The nanobody in this series covered a patch of a bacterial putative pterin-4-alpha-carbinolamine dehydratase where a helix near the start of the chain runs into a short loop, beside helical residues from the far end. The surface mixes exposed backbone and charged side chains with a greasy proline and methionine.

Target sequence: MAQLDDTDRQTLETVLFPRGWQRDGETLKRTYRFADFVQAFGWMNQVALVAERINHHPEWRNVWNRVEVTLTTHDAGGLTAKDVALAQAMEQLAMPFLADRTA

Starting nanobody: EVQLLESGGGEVQPGGSLRLSCAASGFTFRTYDMSWYRQAPGKQREWVSTIDIDGDIYYAESVKGRFTISRDNAKNTLYLQMSSLRAEDTAVYYCAATVYDPRSRRFIIYWGQGTLVTVKP

Predicted complex (target, then binder):
Amino acid sequence: MAQLDDTDRQTLETVLFPRGWQRDGETLKRTYRFADFVQAFGWMNQVALVAERINHHPEWRNVWNRVEVTLTTHDAGGLTAKDVALAQAMEQLAMPFLADRTA
Amino acid sequence: EVQLLESGGGEVQPGGSLRLSCAASGFTFRTYDMSWYRQAPGKQREWVSTIDIDGDIYYAESVKGRFTISRDNAKNTLYLQMSSLRAEDTAVYYCAATVYDPRSRRFIIYWGQGTLVTVKP
């Protein structure tokens, strides 16, 4: 299977890159910054449920309100549709926390 | 009705500069993420740069250090200052406005008509 098809590339270009995701070779990266630790950890817990349901898990690191995320598909040696799907879920789950901080 | 109208395109020599503008109307400008995209003939539209509602700025690697995005919320205008232009920058440049819709839980993107930038070989 090709790693990323045209639909996945459109998602990168129109949803992920404008939100601060960067492609770094065989990985997709973003850093999230929440209002505090409780929001960051709460978001991570919501993401963990999605990750388990789709059987695709991030490499990530949390320091207080910051979560550094790296996505890749180890068995494929690069990016796949699962990486794009998990990044989209991360964005959708983060929006209630991030949108409220500007209210 | 959301309207985005780009201007400032034209022909320029390699190494030259152009400033693109995007006049926005029909929405509350300061509450939208604003982006530039471009599409070269025969190629897919590609993301160039975003300035979000918090003022954070992101660039595609191919334009970092050469392009500068900015917005003037008082004038409802998005800008792209392009410098050190190269032949590969030749494209139609599009303004885009993005907002998260919490009802549908989707990002909605509105597009401008585009403005042509030609960098002579």

Numbering runs sequentially along each chain, without an antibody scheme. All structures and outcomes were computed, and none was measured in the lab.

At the start, the nanobody's framework residues Tyr37 and Trp47 hydrogen-bonded to target Glu13. Its Asp33 and Asp54 paired with target Arg19 and Arg101, while CDR3 lay against target Thr14, Val15, Arg19 and Met95. Each mutant was ranked against the working design, the best variant up to that point.

The first mutant combined Asp56Glu in CDR2 with Thr98His in CDR3, replacing two residues that had no steady hold on the target. Predicted binding was stronger, and both mutations entered the working design. His98 now rested on target Pro18, while Glu56 found no partner. A ring against the proline is the likelier explanation, though the mutations were not tested apart.

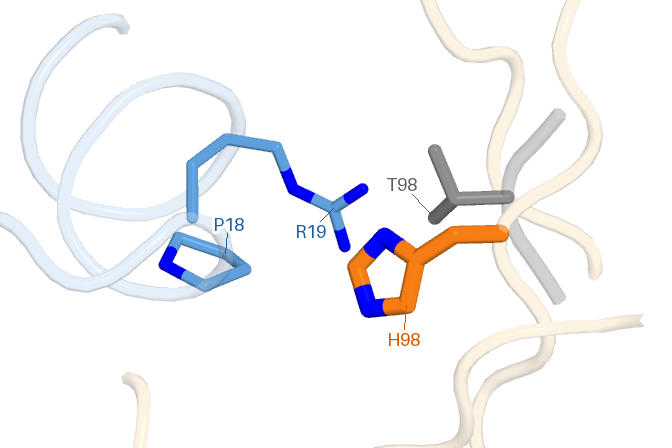
Thr98His near target Pro18 and Arg19, with the old side chain gray, the new one orange and target residues blue. Only one of the repeated predictions is pictured each time, with dashes for its possible hydrogen bonds; the description keeps to bonds found in a majority of the models.

His98Leu and Tyr100Trp changed the CDR3 residues touching target Pro18 and Met95. This pair weakened predicted binding and was dropped. Leu98 met target Arg19 instead of Pro18, Trp100 added target Gln92, and the nanobody's Tyr37 moved its hydrogen bond from the backbone of target Glu13 to that of Thr14. Losing the histidine may have outweighed the new contacts.

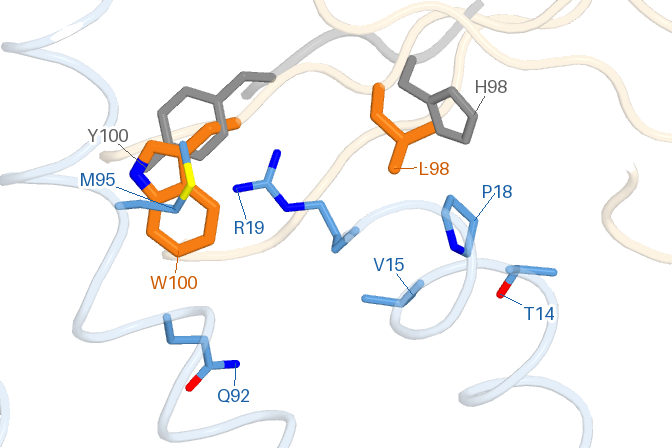
His98Leu and Tyr100Trp with target Pro18, Arg19, Gln92 and Met95.

Next came Ser35Val, at a CDR1 residue that grazed target Pro18, and Ile109Thr, at a CDR3 residue lying against target Thr14. Predicted binding was much weaker. Val35 still only brushed the proline, Thr109 had no lasting contact, and Tyr37 lost its bond to target Glu13, although some contacts formed elsewhere. The smaller, more polar threonine probably covered target Thr14 less well.

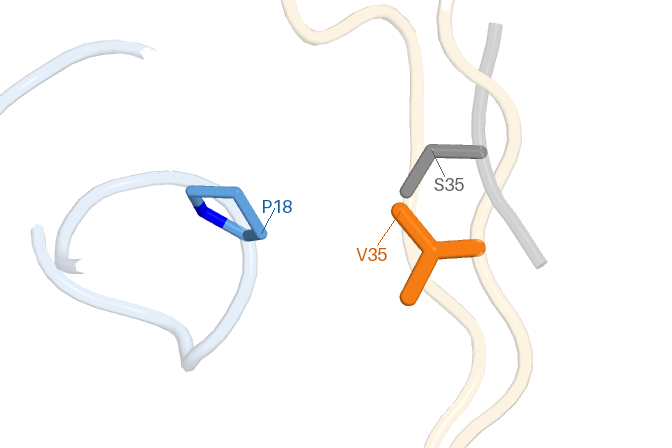
Ser35Val beside target Pro18.

Asp33Gln removed the CDR1 charge paired with target Arg19, and Thr50Val removed a hydroxyl from the CDR2 residue against target Pro18. The result was far weaker predicted binding. The mutant could not be placed reliably on the target, so a lost salt bridge is only a plausible cause.

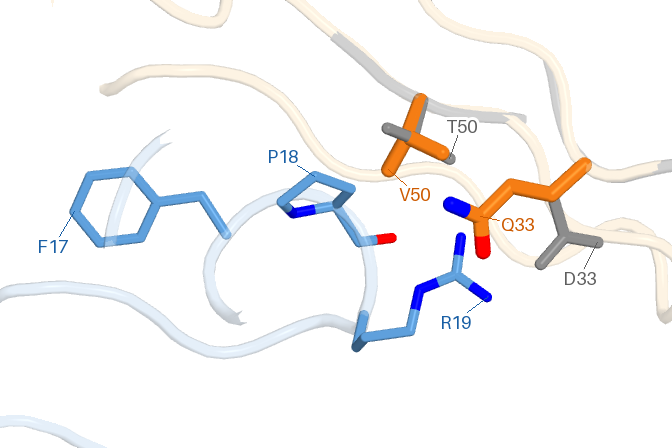
Asp33Gln and Thr50Val overlaid on the earlier pose, near target Phe17, Pro18 and Arg19.

Ile53Thr altered a CDR2 residue that skimmed target Thr102, while Tyr100Trp enlarged the ring on target Met95. Predicted binding strengthened, and this became the working design. Thr53 made no steady contact, and Trp100 spanned target Gln92 and Met95. The broader ring may have helped, but it had also appeared in a weaker mutant, and the threonine's share is unknown.

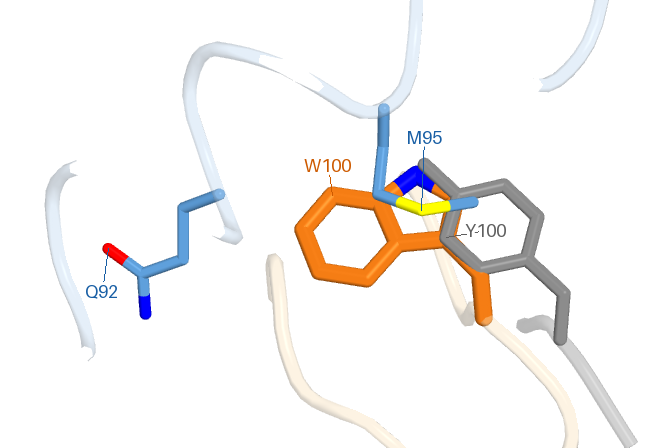
Tyr100Trp with target Gln92 and Met95.

Thr50Tyr and His98Glu replaced two residues that both leaned on target Pro18. Binding was predicted to be much weaker, and no dependable pose emerged. A bulky tyrosine could have crowded the proline, and a carboxylate is a poor partner for its nonpolar ring.

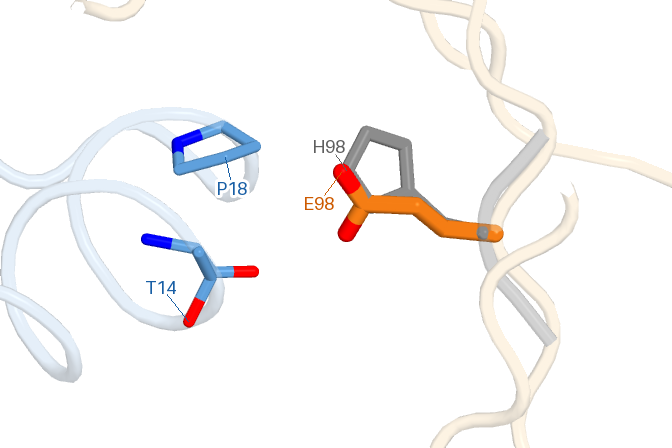
His98Glu overlaid on the earlier pose, near target Thr14 and Pro18.

Asp33Lys reversed the charge facing target Arg19, and His98Trp enlarged the ring on target Pro18. Predicted binding weakened sharply. With no trustworthy structure, repulsion from the arginine and crowding at the proline remain guesses.

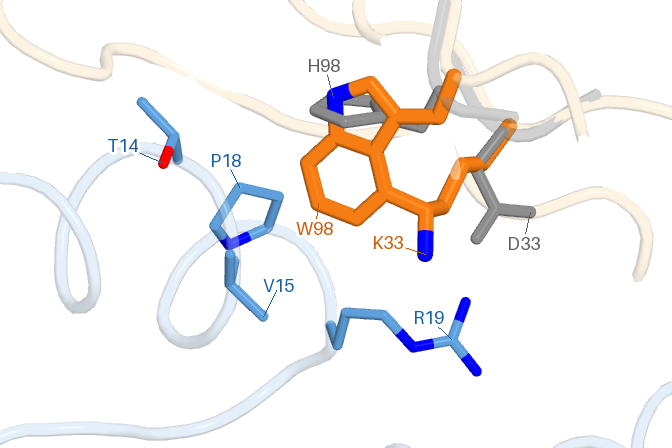
His98Trp and Asp33Lys on the earlier pose, with target Thr14, Val15, Pro18 and Arg19.

Asp33Lys was also paired with Arg105Lys, at a CDR3 residue whose backbone hydrogen-bonded to target Gln92. This mutant had far weaker predicted binding and an uncertain placement. Since Arg105Lys preserved both charge and backbone, suspicion falls mainly on the lysine facing target Arg19.

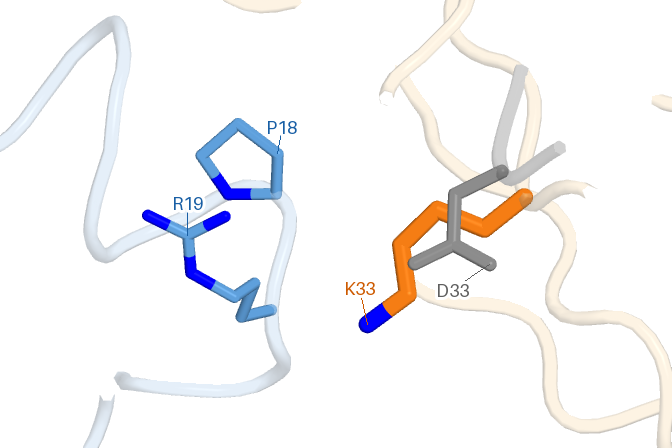
Asp33Lys near target Pro18 and Arg19.

Asp33Ile and Arg105Asn put uncharged residues at the same two contacts with target Arg19 and Gln92. Predicted binding came out much weaker, with no reliable model of the complex. Loss of the acid would fit this result as well as those with glutamine and lysine, though each came with a second mutation.

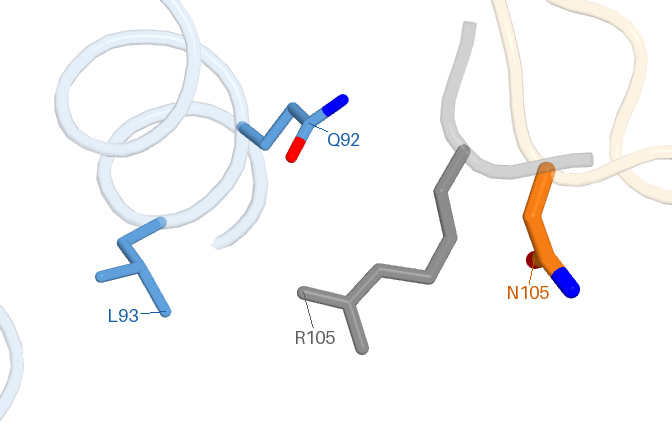
Arg105Asn overlaid on the earlier pose, beside target Gln92 and Leu93.

Asp52Gln changed a CDR2 residue with no steady contact, and Trp100Tyr restored tyrosine where tryptophan touched target Gln92 and Met95. Predicted binding was stronger, and both mutations were carried forward. Gln52 hydrogen-bonded to the backbone of target Pro18, while Tyr100 kept only Met95. Elsewhere, the nanobody's Gln44 bonded to target Asp6, and its Tyr37 and Phe107 reached target Thr14 and Glu91. Glutamine is longer than aspartate and can donate a hydrogen bond to a carbonyl, which may explain the gain.

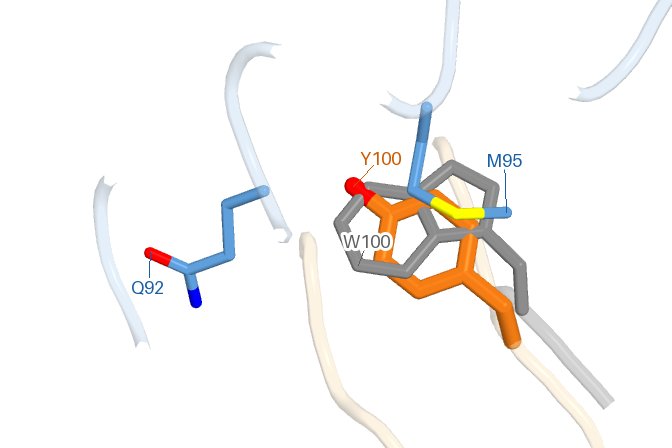
Trp100Tyr with target Gln92 and Met95.

Asp33Glu lengthened an acid that by now only grazed target Arg19, and Tyr58Leu replaced the CDR2 ring over target Gly20. Together they gave much weaker predicted binding. Glu33 formed a salt bridge with the arginine and Leu58 still touched the glycine, but Thr50 lost target Pro18 and Phe107 lost target Val15 and Glu91. The salt bridge apparently could not make up for looser packing.

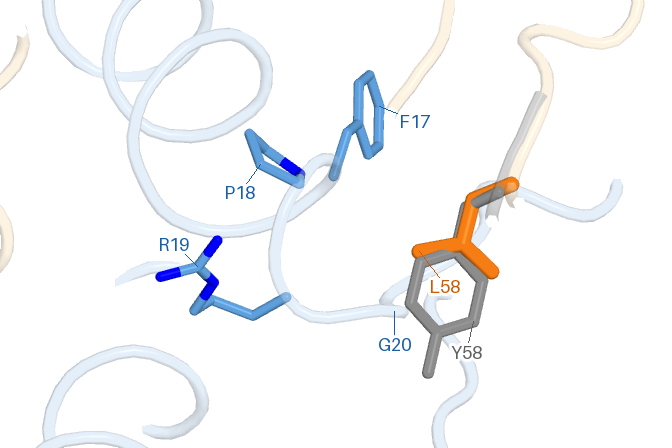
Tyr58Leu beside target Phe17, Pro18, Arg19 and Gly20.

Tyr58Phe took the hydroxyl off the ring at target Gly20, and Phe107Ile replaced a CDR3 ring touching target Val15, Arg19, Glu91, Gln92 and Met95. Predicted binding was far weaker. Phe58 kept the glycine and added target Arg19, but Ile107 reached only target Met95, and Arg105 lost its bond to target Gln92. Isoleucine was probably too small to bridge the two helices.

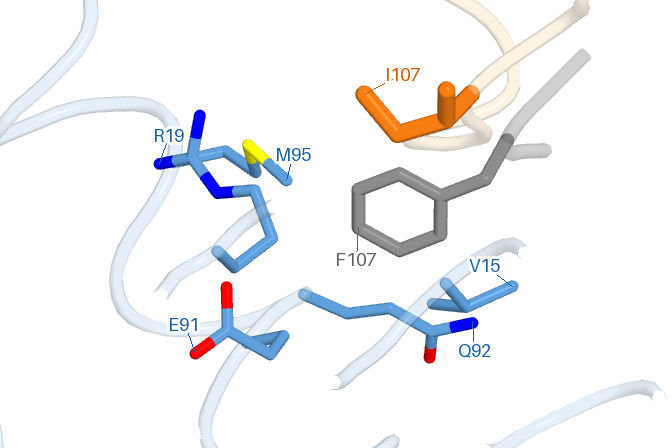
Phe107Ile among target Val15, Arg19, Glu91, Gln92 and Met95.

Ser35His and Gln52Met both lay by target Pro18, which the serine brushed and the glutamine hydrogen-bonded. Much weaker predicted binding followed. His35 pressed on the proline, Met52 touched target Arg19, and the nanobody shifted, gaining bonds to the backbone of target Thr14 and Pro18 but losing those to Asp6 and Gln92. Methionine cannot replace glutamine's hydrogen bond, and histidine's bulk may have forced the shift.

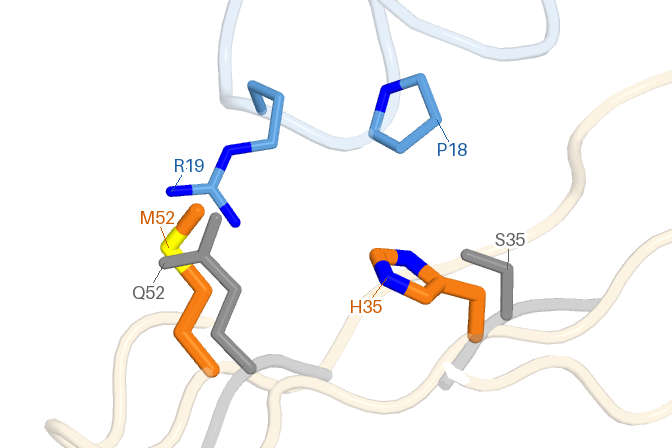
Gln52Met and Ser35His with target Pro18 and Arg19.

Phe107Leu changed the ring between the helices, and Ile109Trp enlarged the residue on target Thr14. Predicted binding weakened greatly. Trp109 held its contact, but Leu107 kept only target Met95, while His98 lost target Pro18 and Arg105 its bond to target Gln92. The likeness to the isoleucine mutant suggests that position 107 needed the reach of an aromatic ring.

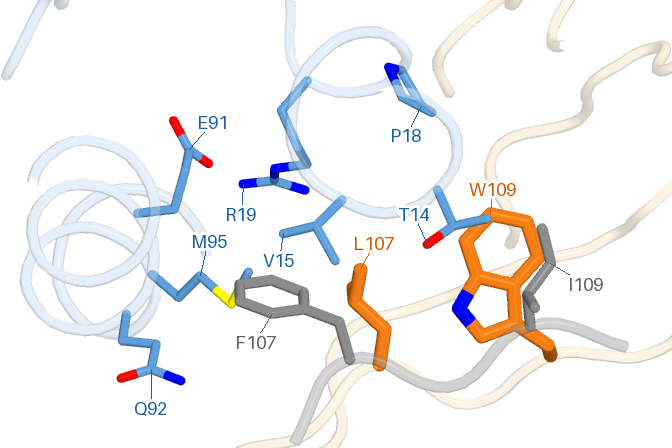
Phe107Leu and Ile109Trp with target Thr14, Val15, Arg19 and Met95.

Gln52Tyr replaced the amide bonded to target Pro18, and Asp54Arg reversed the CDR2 charge paired with target Arg101. The prediction was for far weaker binding. Tyr52 kept the hydrogen bond and touched target Arg19 and Arg101, while Arg54 traded the salt bridge for a bond to the backbone of target Arg101. CDR3 lost contacts with target Val15, Glu91 and Gln92. Like charges or added bulk may have unsettled the fit.

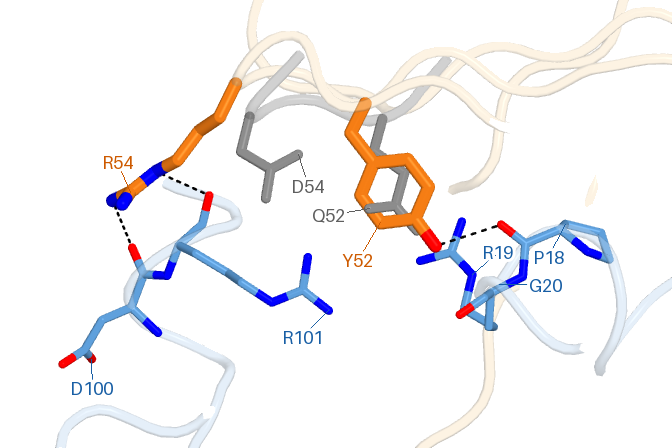
Gln52Tyr and Asp54Arg with target Pro18, Arg19 and Arg101.

Tyr100Phe trimmed the hydroxyl from the ring on target Met95, and Arg106Glu reversed a CDR3 charge that had no steady partner. Predicted binding was essentially unchanged, so the working design stayed. Phe100 touched target Gln92 and Met95, and Gln44 lost its bond to target Asp6. Neither the hydroxyl nor that charge seemed important, unless their effects cancelled.

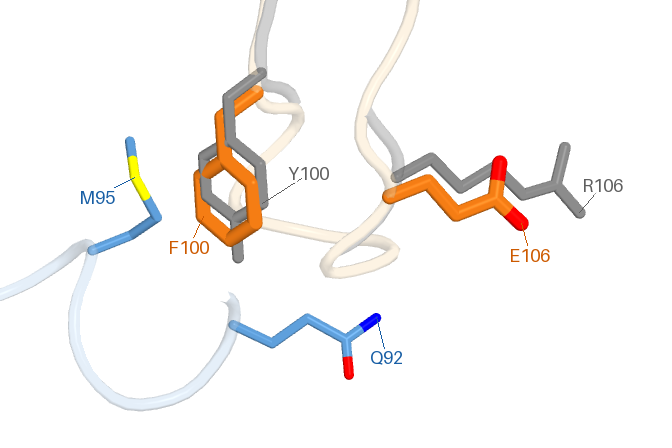
Tyr100Phe and Arg106Glu near target Gln92 and Met95.

Tyr58Pro replaced the ring on target Gly20, and Arg105Ile changed the residue whose backbone bonded to target Gln92. Predicted binding was much weaker, and the pose was too uncertain to read contacts from. Proline may have distorted the nanobody's backbone, or the branched isoleucine may have reshaped CDR3.

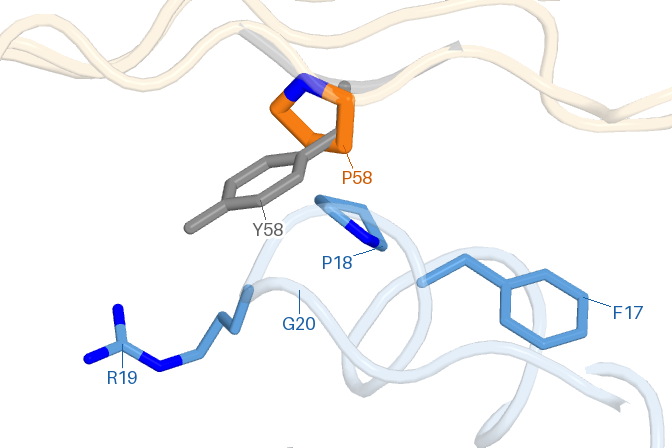
Tyr58Pro overlaid on the earlier pose, near target Phe17, Pro18, Arg19 and Gly20.

The best design overall carried Asp52Gln, Ile53Thr, Asp56Glu and Thr98His. Its interface was modelled with confidence, and its predicted binding was far stronger than that of the start.

Final nanobody: EVQLLESGGGEVQPGGSLRLSCAASGFTFRTYDMSWYRQAPGKQREWVSTIQTDGEIYYAESVKGRFTISRDNAKNTLYLQMSSLRAEDTAVYYCAAHVYDPRSRRFIIYWGQGTLVTVKP

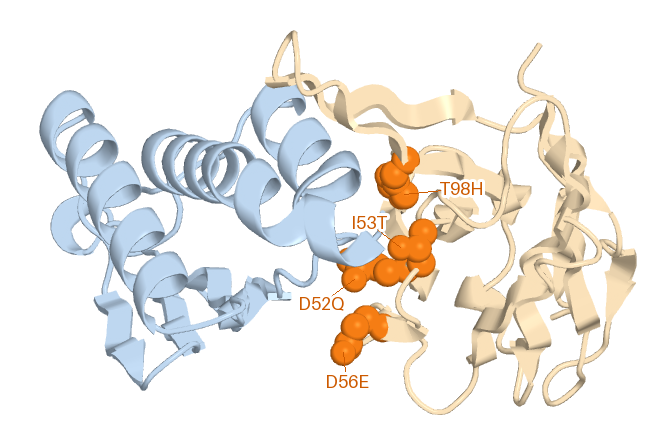
The final complex, with the target pale blue, the nanobody pale orange and side chains that differ from the start as orange spheres.

The predictions favored a binder that surrounds target Pro18, with Trp47, Thr50 and His98 against it and a hydrogen-bond donor such as Gln52 reaching its backbone. They also favored aromatic rings at binder position 107 between the helices, at 58 over target Gly20 and at 100 on target Met95, where the choice of ring seemed flexible. The nanobody's Tyr37 and hydrophobic Ile109 covered target Glu13 and Thr14, and short acids at 33 and 54 suited target Arg19 and Arg101.

Because mutations came in pairs, the things to avoid are inferences: positive charges facing those arginines, aliphatic replacements at 107, proline at 58, and bulky residues at 35 or 50. A new contact was no guarantee of stronger predicted binding, especially when the rest of the interface loosened around it.